The target was the minor capsid protein.

Target sequence: MDLLERLADKINQLDNLPTQLIIGHLSNDNDFGIYSQPGSQVVSQDWSGIQERTLPFEIALRTDDFELGNNTLWKISELLDNTDSLETDGTYDFNKIDIEPQPFATMIDVSEKGVFLLDFNVEITQQINLGD

Starting nanobody, numbered sequentially along the chain: AVQLQASGGGFVQPGGSLRLSCAASGFTSSLYNVGWFRQAPGKEREFVSAINWNDGTTYYADSVKGRFTISRDNSKNTVYLQMNSLRAEDTATYYCAATTYPHFSIFLFDYWGQGTQVTVSS

Structure prediction before any mutation:
């Protein structure tokens, strides 16, 4: 499933990002990333094994430029909110993106930078292997 | 002001079990989530599991769901990770980590303990 790569590629098409958005983990070398969050859920499943799933994601931007941090996350939130379709590798169908709750949370870490967060869910439809 | 001490690592065969412990000290009343990350050599650090210190809500990475169980003992300020059905890919250094922020995000774990080694090999 290539969903995370598809999301990152779409966001990286935006102009004026502070850096390239990286699919990556927490590190001293990565201040701008997109991550899968734990807590994926099966919303429904039919008798044929077709599942609707909710997949949580988070975008994190660490910066001491708080206006840049806020403006970048709002721009990404607007892009995602306007995303009605997304190409896939054929292992799932993209349904929608749901940005709830608010687009970001702000905090200051030990380096006196703010951490700007955008949480969202992607709903997909996927066929599972019932005999696997 | 929060200090974390991880223990319980070791050598185990595939299909075996280990139990990790993370003892918290200092201002533990400010904790929201305590959990585990792991890092294999040459790989990036990844989230494993966490538990909410106050309400017991649990979080699991998909790769460990159904095999690992996180729990807490508030009387001992300790979080446990029961690891069952261990596989070679579970070989890593396991780090206990904690956050004081109510919002759950793997990005917000600011307090880290020393690692404990888990090795799963034939």
């Amino acid at each position: 499933m290539d969903l995370l790569e598809r999301l990152a590629d779409k966001i990286n098409q935006l102009d004026n990002l502070p850096t390239q958005l990286i699919i990556g983990h927490l590190s001293n070398d990565n201040d701008f990333g997109i991550y899968s969050q734990p807590g994926s859920q099966v919303v429904s499943q039919d008798w044929s094994g077709i599942q609707e799933r909710t997949l949580p994601f988070e975008i994190a931007l660490r910066t001491d430029d708080f206006e840049l941090g806020n403006n970048t996350l709002w721009k990404i939130s607007e892009l995602l909110d306007n995303t009605d379709s997304l190409e896939t590798d054929g292992t799932y169908d993209f349904n929608k993106i749901d940005i709830e709750p608010q687009p970001f949370a702000t905090m200051i870490d030990v380096s006196e930078k703010g951490v700007f967060l955008l949480d969202f869910n992607v709903e997909i439809t996927q066929q599972i292997n019932l005999g696997d | 002001a929060v200090q974390l001490q991880a223990s319980g690592g070791g050598f185990v065969q595939p299909g075996g079990s280990l139990r990790l412990s993370c003892a918290a000290s200092g201002f533990t009343s400010s904790l929201y989530n305590v959990g585990w990350f792991r890092q294999a050599p040459g790989k990036e650090r990844e989230f494993v599991s966490a538990i909410n210190w106050n309400d017991g809500t649990t979080y699991y990475a998909d790769s460990v769901k159904g095999r690992f169980t996180i729990s807490r003992d508030n009387s001992k300020n300790t979080v446990y990770l029961q690891m069952n059905s261990l596989r070679a890919e579970d070989t890593a250094t396991y780090y206990c980590a904690a956050t004081t922020y109510p919002h759950f995000s793997i990005f917000l774990f600011d307090y880290w303990g020393q690692g404990t080694q888990v090795t799963v090999s034939s």

None of these binders was made or assayed; their structures and binding effects alike are predictions.

## Mutant 1: p.Phe104Pro

The starting nanobody served as the first template, the best design so far. In its third complementarity-determining region (CDR3), p.Phe104Pro replaced a ring that rested against target Pro38. The swap was predicted to weaken binding greatly, and no reliable binding mode emerged. Proline probably sacrificed the aromatic contact while constraining the loop's backbone.

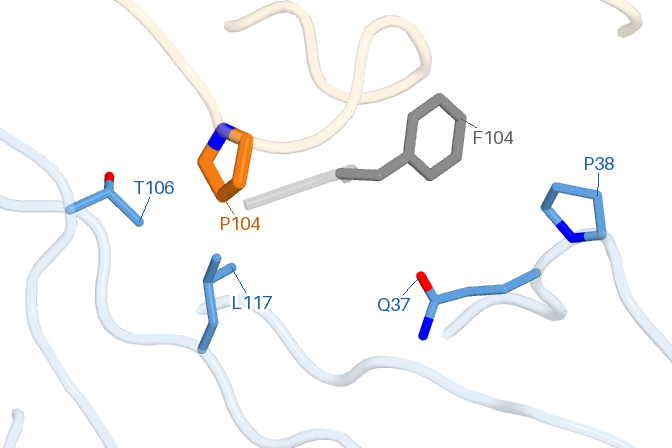
The p.Phe104Pro swap, with the old side chain gray, the new one orange, and target Gln37, Pro38, Thr106 and Leu117 blue. Each close-up shows one of several predicted models, with close polar atoms joined by dashes; only those that persist from model to model count as bonds in the text.

## Mutant 2: p.Phe104Tyr

The p.Phe104Tyr swap added a hydroxyl to the same ring beside target Pro38. The template remained by far the better predicted binder. The mutant could not be placed with confidence, which suggested that aromaticity alone was insufficient: the site may lack room or a partner for a polar tip.

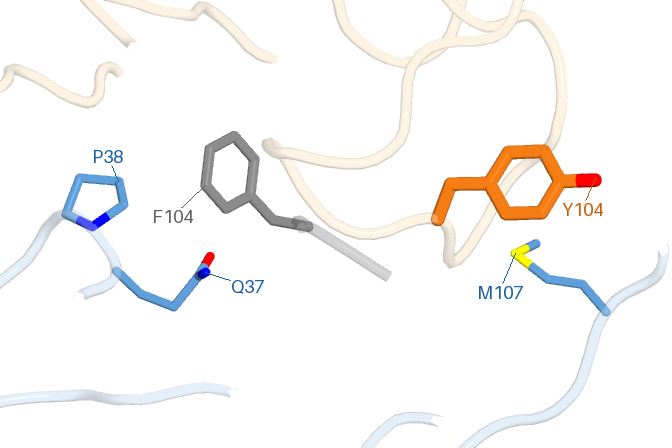
The p.Phe104Tyr mutant laid onto the template's pose, with target Gln37, Pro38 and Met107.

## Mutant 3: p.Ser105Met

Binder Ser105, in CDR3, formed a hydrogen bond with Glu58 on a target strand. Under p.Ser105Met, computed affinity fell sharply, and the complex had no well-defined geometry. Methionine cannot donate that bond, and its length may also have crowded the site.

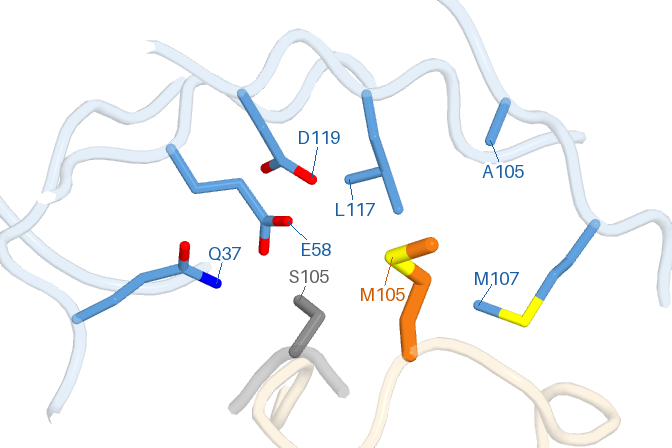
The p.Ser105Met swap near target Gln37, Glu58, Leu117 and Asp119.

## Mutant 4: p.Ile106Pro

The p.Ile106Pro swap altered a CDR3 residue that only grazed target Tyr35, Ser36, Gln37 and Pro38. The complex was predicted to form far less readily, and its arrangement was uncertain. Such light contacts hardly explained the loss; proline, which lacks a backbone NH, may have disturbed the loop's shape.

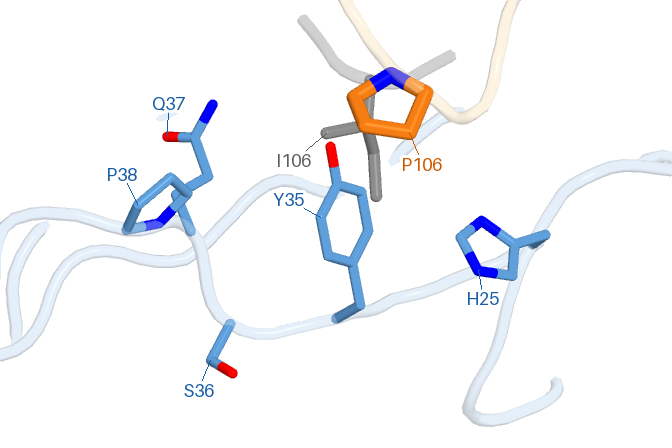
The p.Ile106Pro swap beside target His25, Tyr35, Ser36, Gln37 and Pro38.

## Mutant 5: p.Leu108Val

Binder Leu108, in CDR3, lay against target strand residues Val115 and Leu117, and p.Leu108Val shortened it. Computationally, the mutant bound comparably to the template, which was retained.

Valine touched target Met107 instead. Binder Phe104 gained contact with target Gln37, and binder Phe107 with target Leu117, while binder His103 lost its hydrogen bond to target Glu58. These changes plausibly offset one another.

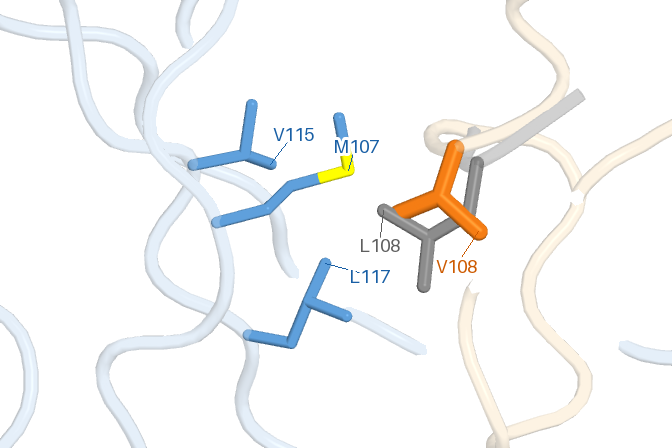
The p.Leu108Val swap with target Met107, Val115 and Leu117.

## Mutant 6: p.Leu108Trp

The p.Leu108Trp swap enlarged the same side chain facing target Val115 and Leu117. Compared with the template, the mutant showed a large loss of predicted affinity. No credible docked structure resulted, perhaps because a space that accepted leucine or valine could not accommodate a rigid indole.

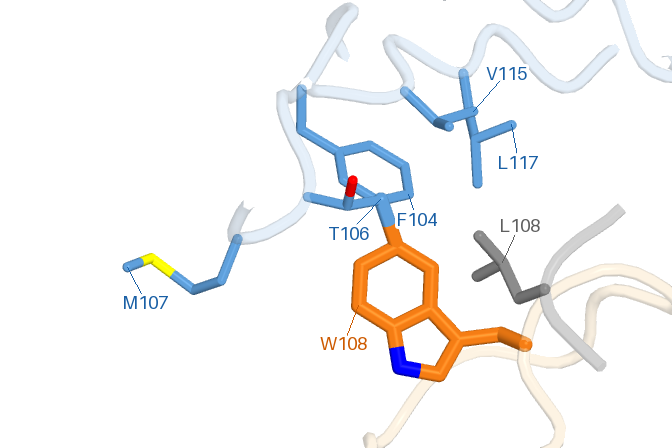
The p.Leu108Trp swap among target residues Phe104, Thr106, Met107, Val115 and Leu117.

## Mutant 7: p.Ile106Arg

The p.Ile106Arg swap put a long, positive side chain where isoleucine had brushed the target from Tyr35 to Pro38. It was predicted to weaken binding severely, leaving the binder's position unresolved. Taken with the proline result, this suggested that isoleucine's shape and nonpolar character mattered more than its sparse contacts implied.

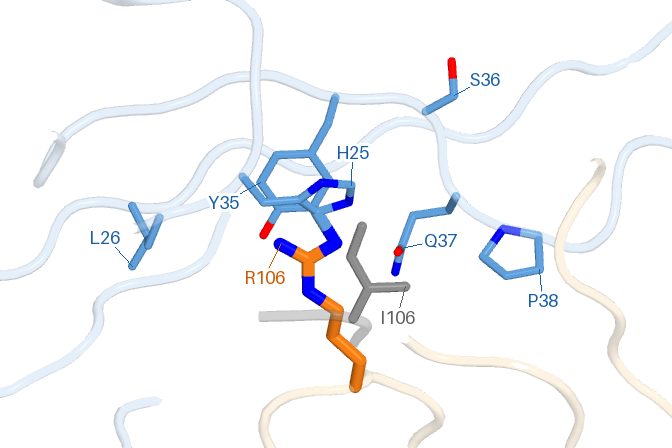
The p.Ile106Arg swap near target His25, Leu26, Tyr35 and Pro38.

## Mutant 8: p.Ser105Asn

With p.Ser105Asn, an amide replaced the hydroxyl that bonded to target Glu58. The template far outperformed this mutant in predicted binding, and no dependable complex was obtained. Asparagine can donate hydrogen bonds, so the site probably depended on serine's small size or exact reach as well as its polarity.

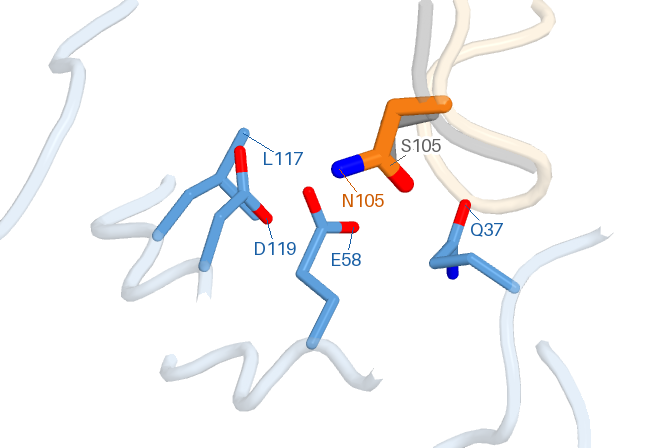
The p.Ser105Asn mutant laid onto the template's pose, with target Gln37, Glu58, Leu117 and Asp119.

## Mutant 9: p.His103Lys

Binder His103, in CDR3, formed hydrogen bonds with two acidic strand residues of the target, Glu58 and Asp119. Under p.His103Lys, predicted affinity rose, and the mutant became the template.

Lysine formed salt bridges with both carboxylates and lay against target Leu117, while binder Phe107 gained contacts with target Gly33 and Leu117. Histidine is mostly uncharged at neutral pH, so a full positive charge on a flexible hydrocarbon stem likely suited this acidic patch and its nonpolar edge better.

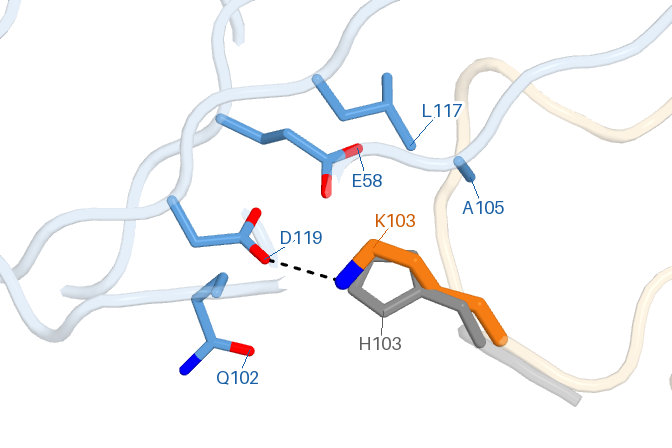
The p.His103Lys swap with target Glu58, Ala105, Leu117 and Asp119.

## Mutant 10: p.Ser105Ile

In the new template, binder Ser105 still bonded to target Glu58, and p.Ser105Ile exchanged it for a branched hydrocarbon. The complex was expected to form much less readily, with no clear binding orientation. Added bulk and the lack of a donor for the carboxylate were both plausible causes.

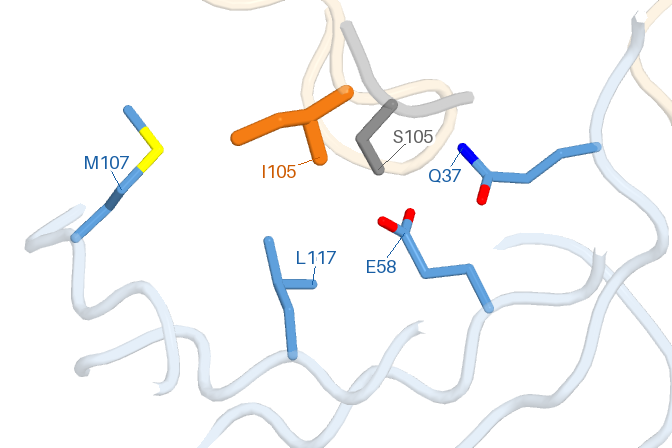
The p.Ser105Ile swap beside target Gln37, Glu58, Met107 and Leu117.

## Mutant 11: p.Ile106Glu

Binder Ile106 now rested on target Tyr35 and Gln37 and made a backbone hydrogen bond to target His25. The mutant carrying p.Ile106Glu was computed to bind far less favorably than the template. Its contacts could not be established, but charges of both signs had now fared poorly here, consistent with a cost for shielding them from water.

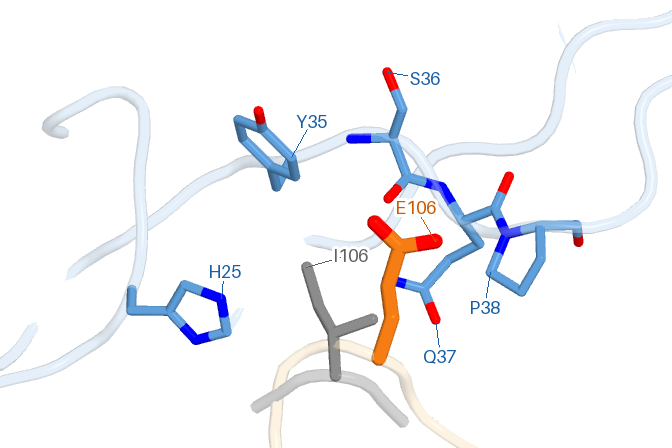
The p.Ile106Glu mutant laid onto the template's pose, with target His25, Tyr35, Gln37 and Pro38.

## Mutant 12: p.Ser105Gly

The p.Ser105Gly swap removed the side chain that bonded to target Glu58. Relative to the template, the mutant showed a steep loss of predicted affinity and no trustworthy bound structure. Crowding could not explain this result. All four replacements had removed serine's hydroxyl, making it the likely requirement, although glycine may also have loosened the loop.

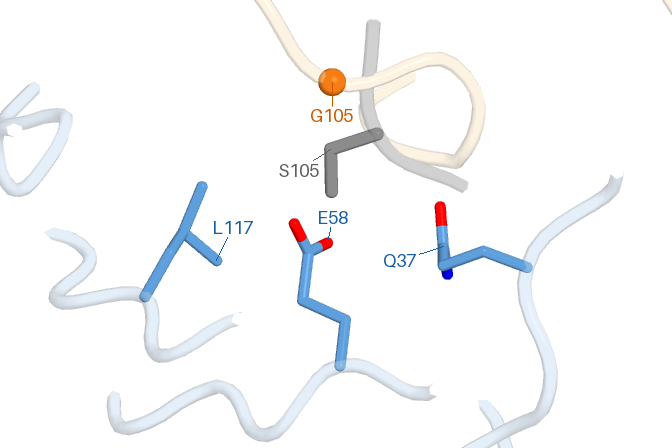
The p.Ser105Gly mutant laid onto the template's pose, with target Gln37, Glu58 and Leu117.

## Mutant 13: p.Tyr101Leu

Binder Tyr101, in CDR3, leaned on target Met107. The p.Tyr101Leu swap was predicted to leave binding about unchanged and was not carried forward. Leucine only skimmed target Met107 and Ile108, suggesting that the ring's contact contributed little in this template.

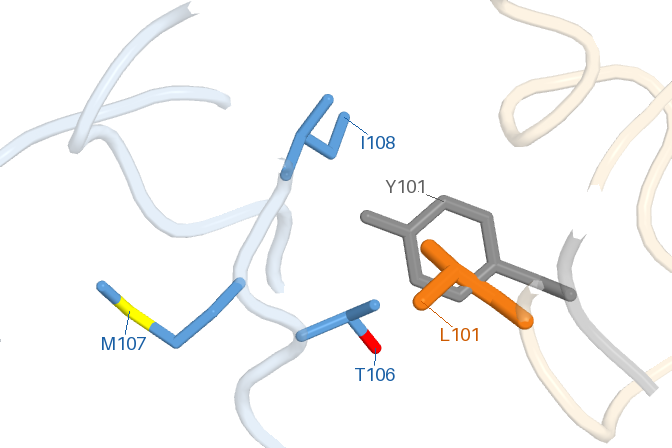
The p.Tyr101Leu swap near target Thr106, Met107 and Ile108.

## Mutant 14: p.Phe107Ile

The p.Phe107Ile swap replaced a CDR3 ring that touched target His25, Leu26, Gly33, Ile34, Tyr35, Glu58, Ala60 and Leu117. The mutant outperformed the template in predicted binding and succeeded it, keeping Lys103.

The binder shifted on the target. Isoleucine contacted target Tyr35, Ala60 and Leu117 and made a backbone hydrogen bond to target Arg62. Binder framework residue Phe37 reached target Leu26, binder Lys103 gained contacts with target Ala105 and Met107, and binder Leu108 lost contact with target Val115. The smaller side chain may have let the whole nanobody seat better, despite itself touching less of the target.

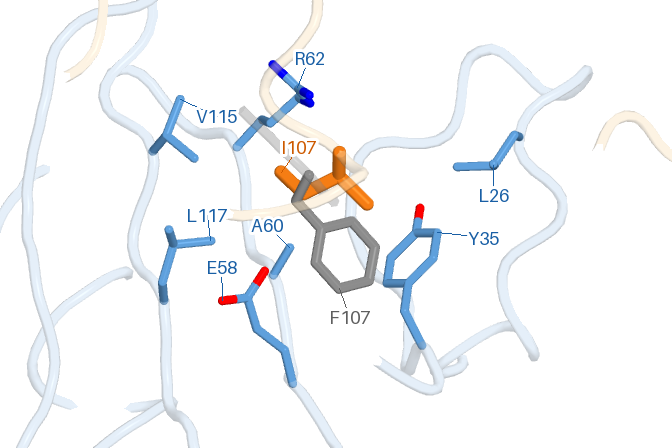
The p.Phe107Ile swap among target Leu26, Tyr35, Ala60, Arg62 and Leu117.

## Mutant 15: p.Ile107Val

The p.Ile107Val swap trimmed one carbon from the side chain lying against target Tyr35, Ala60 and Leu117. Modelled affinity hardly moved, and the template kept isoleucine. Valine preserved the contact with target Tyr35 and the backbone bond to target Arg62, which suggested that reaching Ala60 and Leu117 mattered less.

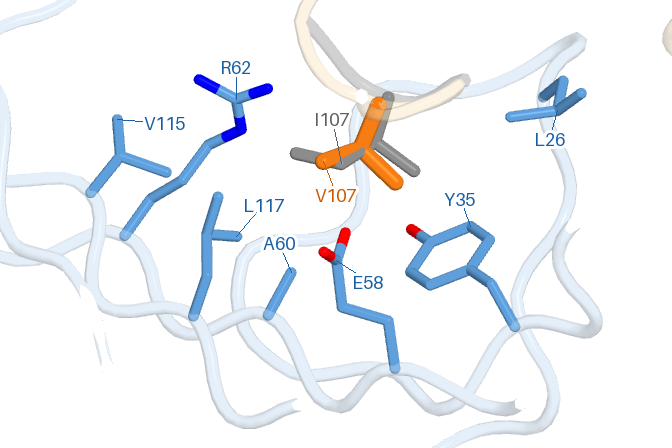
The p.Ile107Val swap with target Tyr35, Ala60, Arg62 and Leu117.

## Mutant 16: p.Leu108Val

The p.Leu108Val swap recurred in the template carrying Lys103 and Ile107, where binder Leu108 touched target Met107. The complex was predicted to form less readily, so leucine stayed.

Valine still touched target Met107, but binder Lys103 lost its contacts with target Met107 and Leu117. Binder Tyr101 gained contact with target Thr106 while losing a hydrogen bond to the backbone of target Ile108. A swap tolerated earlier thus appeared to unsettle its neighbors in the shifted interface.

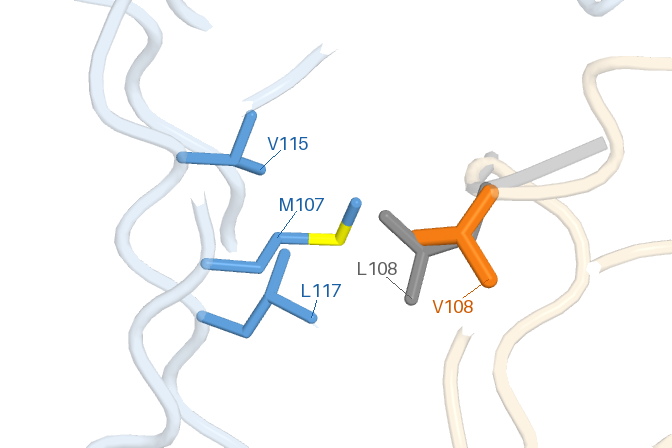
The p.Leu108Val swap beside target Met107, Val115 and Leu117.

## What the predictions favored

The best design carried p.His103Lys and p.Phe107Ile and was predicted to bind far better than the starting nanobody, with moderate confidence in its modelled interface.

Final sequence: AVQLQASGGGFVQPGGSLRLSCAASGFTSSLYNVGWFRQAPGKEREFVSAINWNDGTTYYADSVKGRFTISRDNSKNTVYLQMNSLRAEDTATYYCAATTYPKFSIILFDYWGQGTQVTVSS

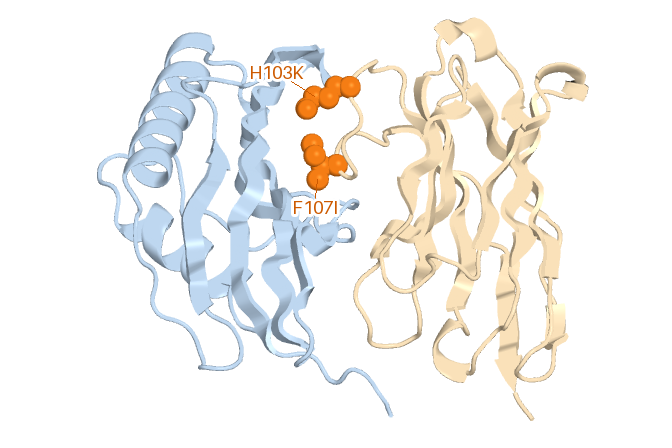
The final complex, with the target pale blue, the binder pale orange, and the changed side chains Lys103 and Ile107 as orange spheres.

CDR3 carried most of the interface, supported by framework contacts with target loop residues His25, Leu26, Ser27, Pro38 and Ser40. The predictions favored lysine at binder position 103, which in the final model kept its salt bridge to target Asp119. They also favored phenylalanine at 104 against target Pro38, serine at 105 bonded to target Glu58, and isoleucine at 106 beside target Leu26, Gln37 and Pro38. Binder position 107 was best served by isoleucine or valine against target Tyr35, and 108 by leucine against target Met107. Position 101 accepted leucine in the one template where it was tried.

The predictions argued against proline or tyrosine at binder position 104, loss of the hydroxyl at 105, proline or charge at 106, and tryptophan at 108. Valine at 108 was also best avoided once Lys103 and Ile107 were in place.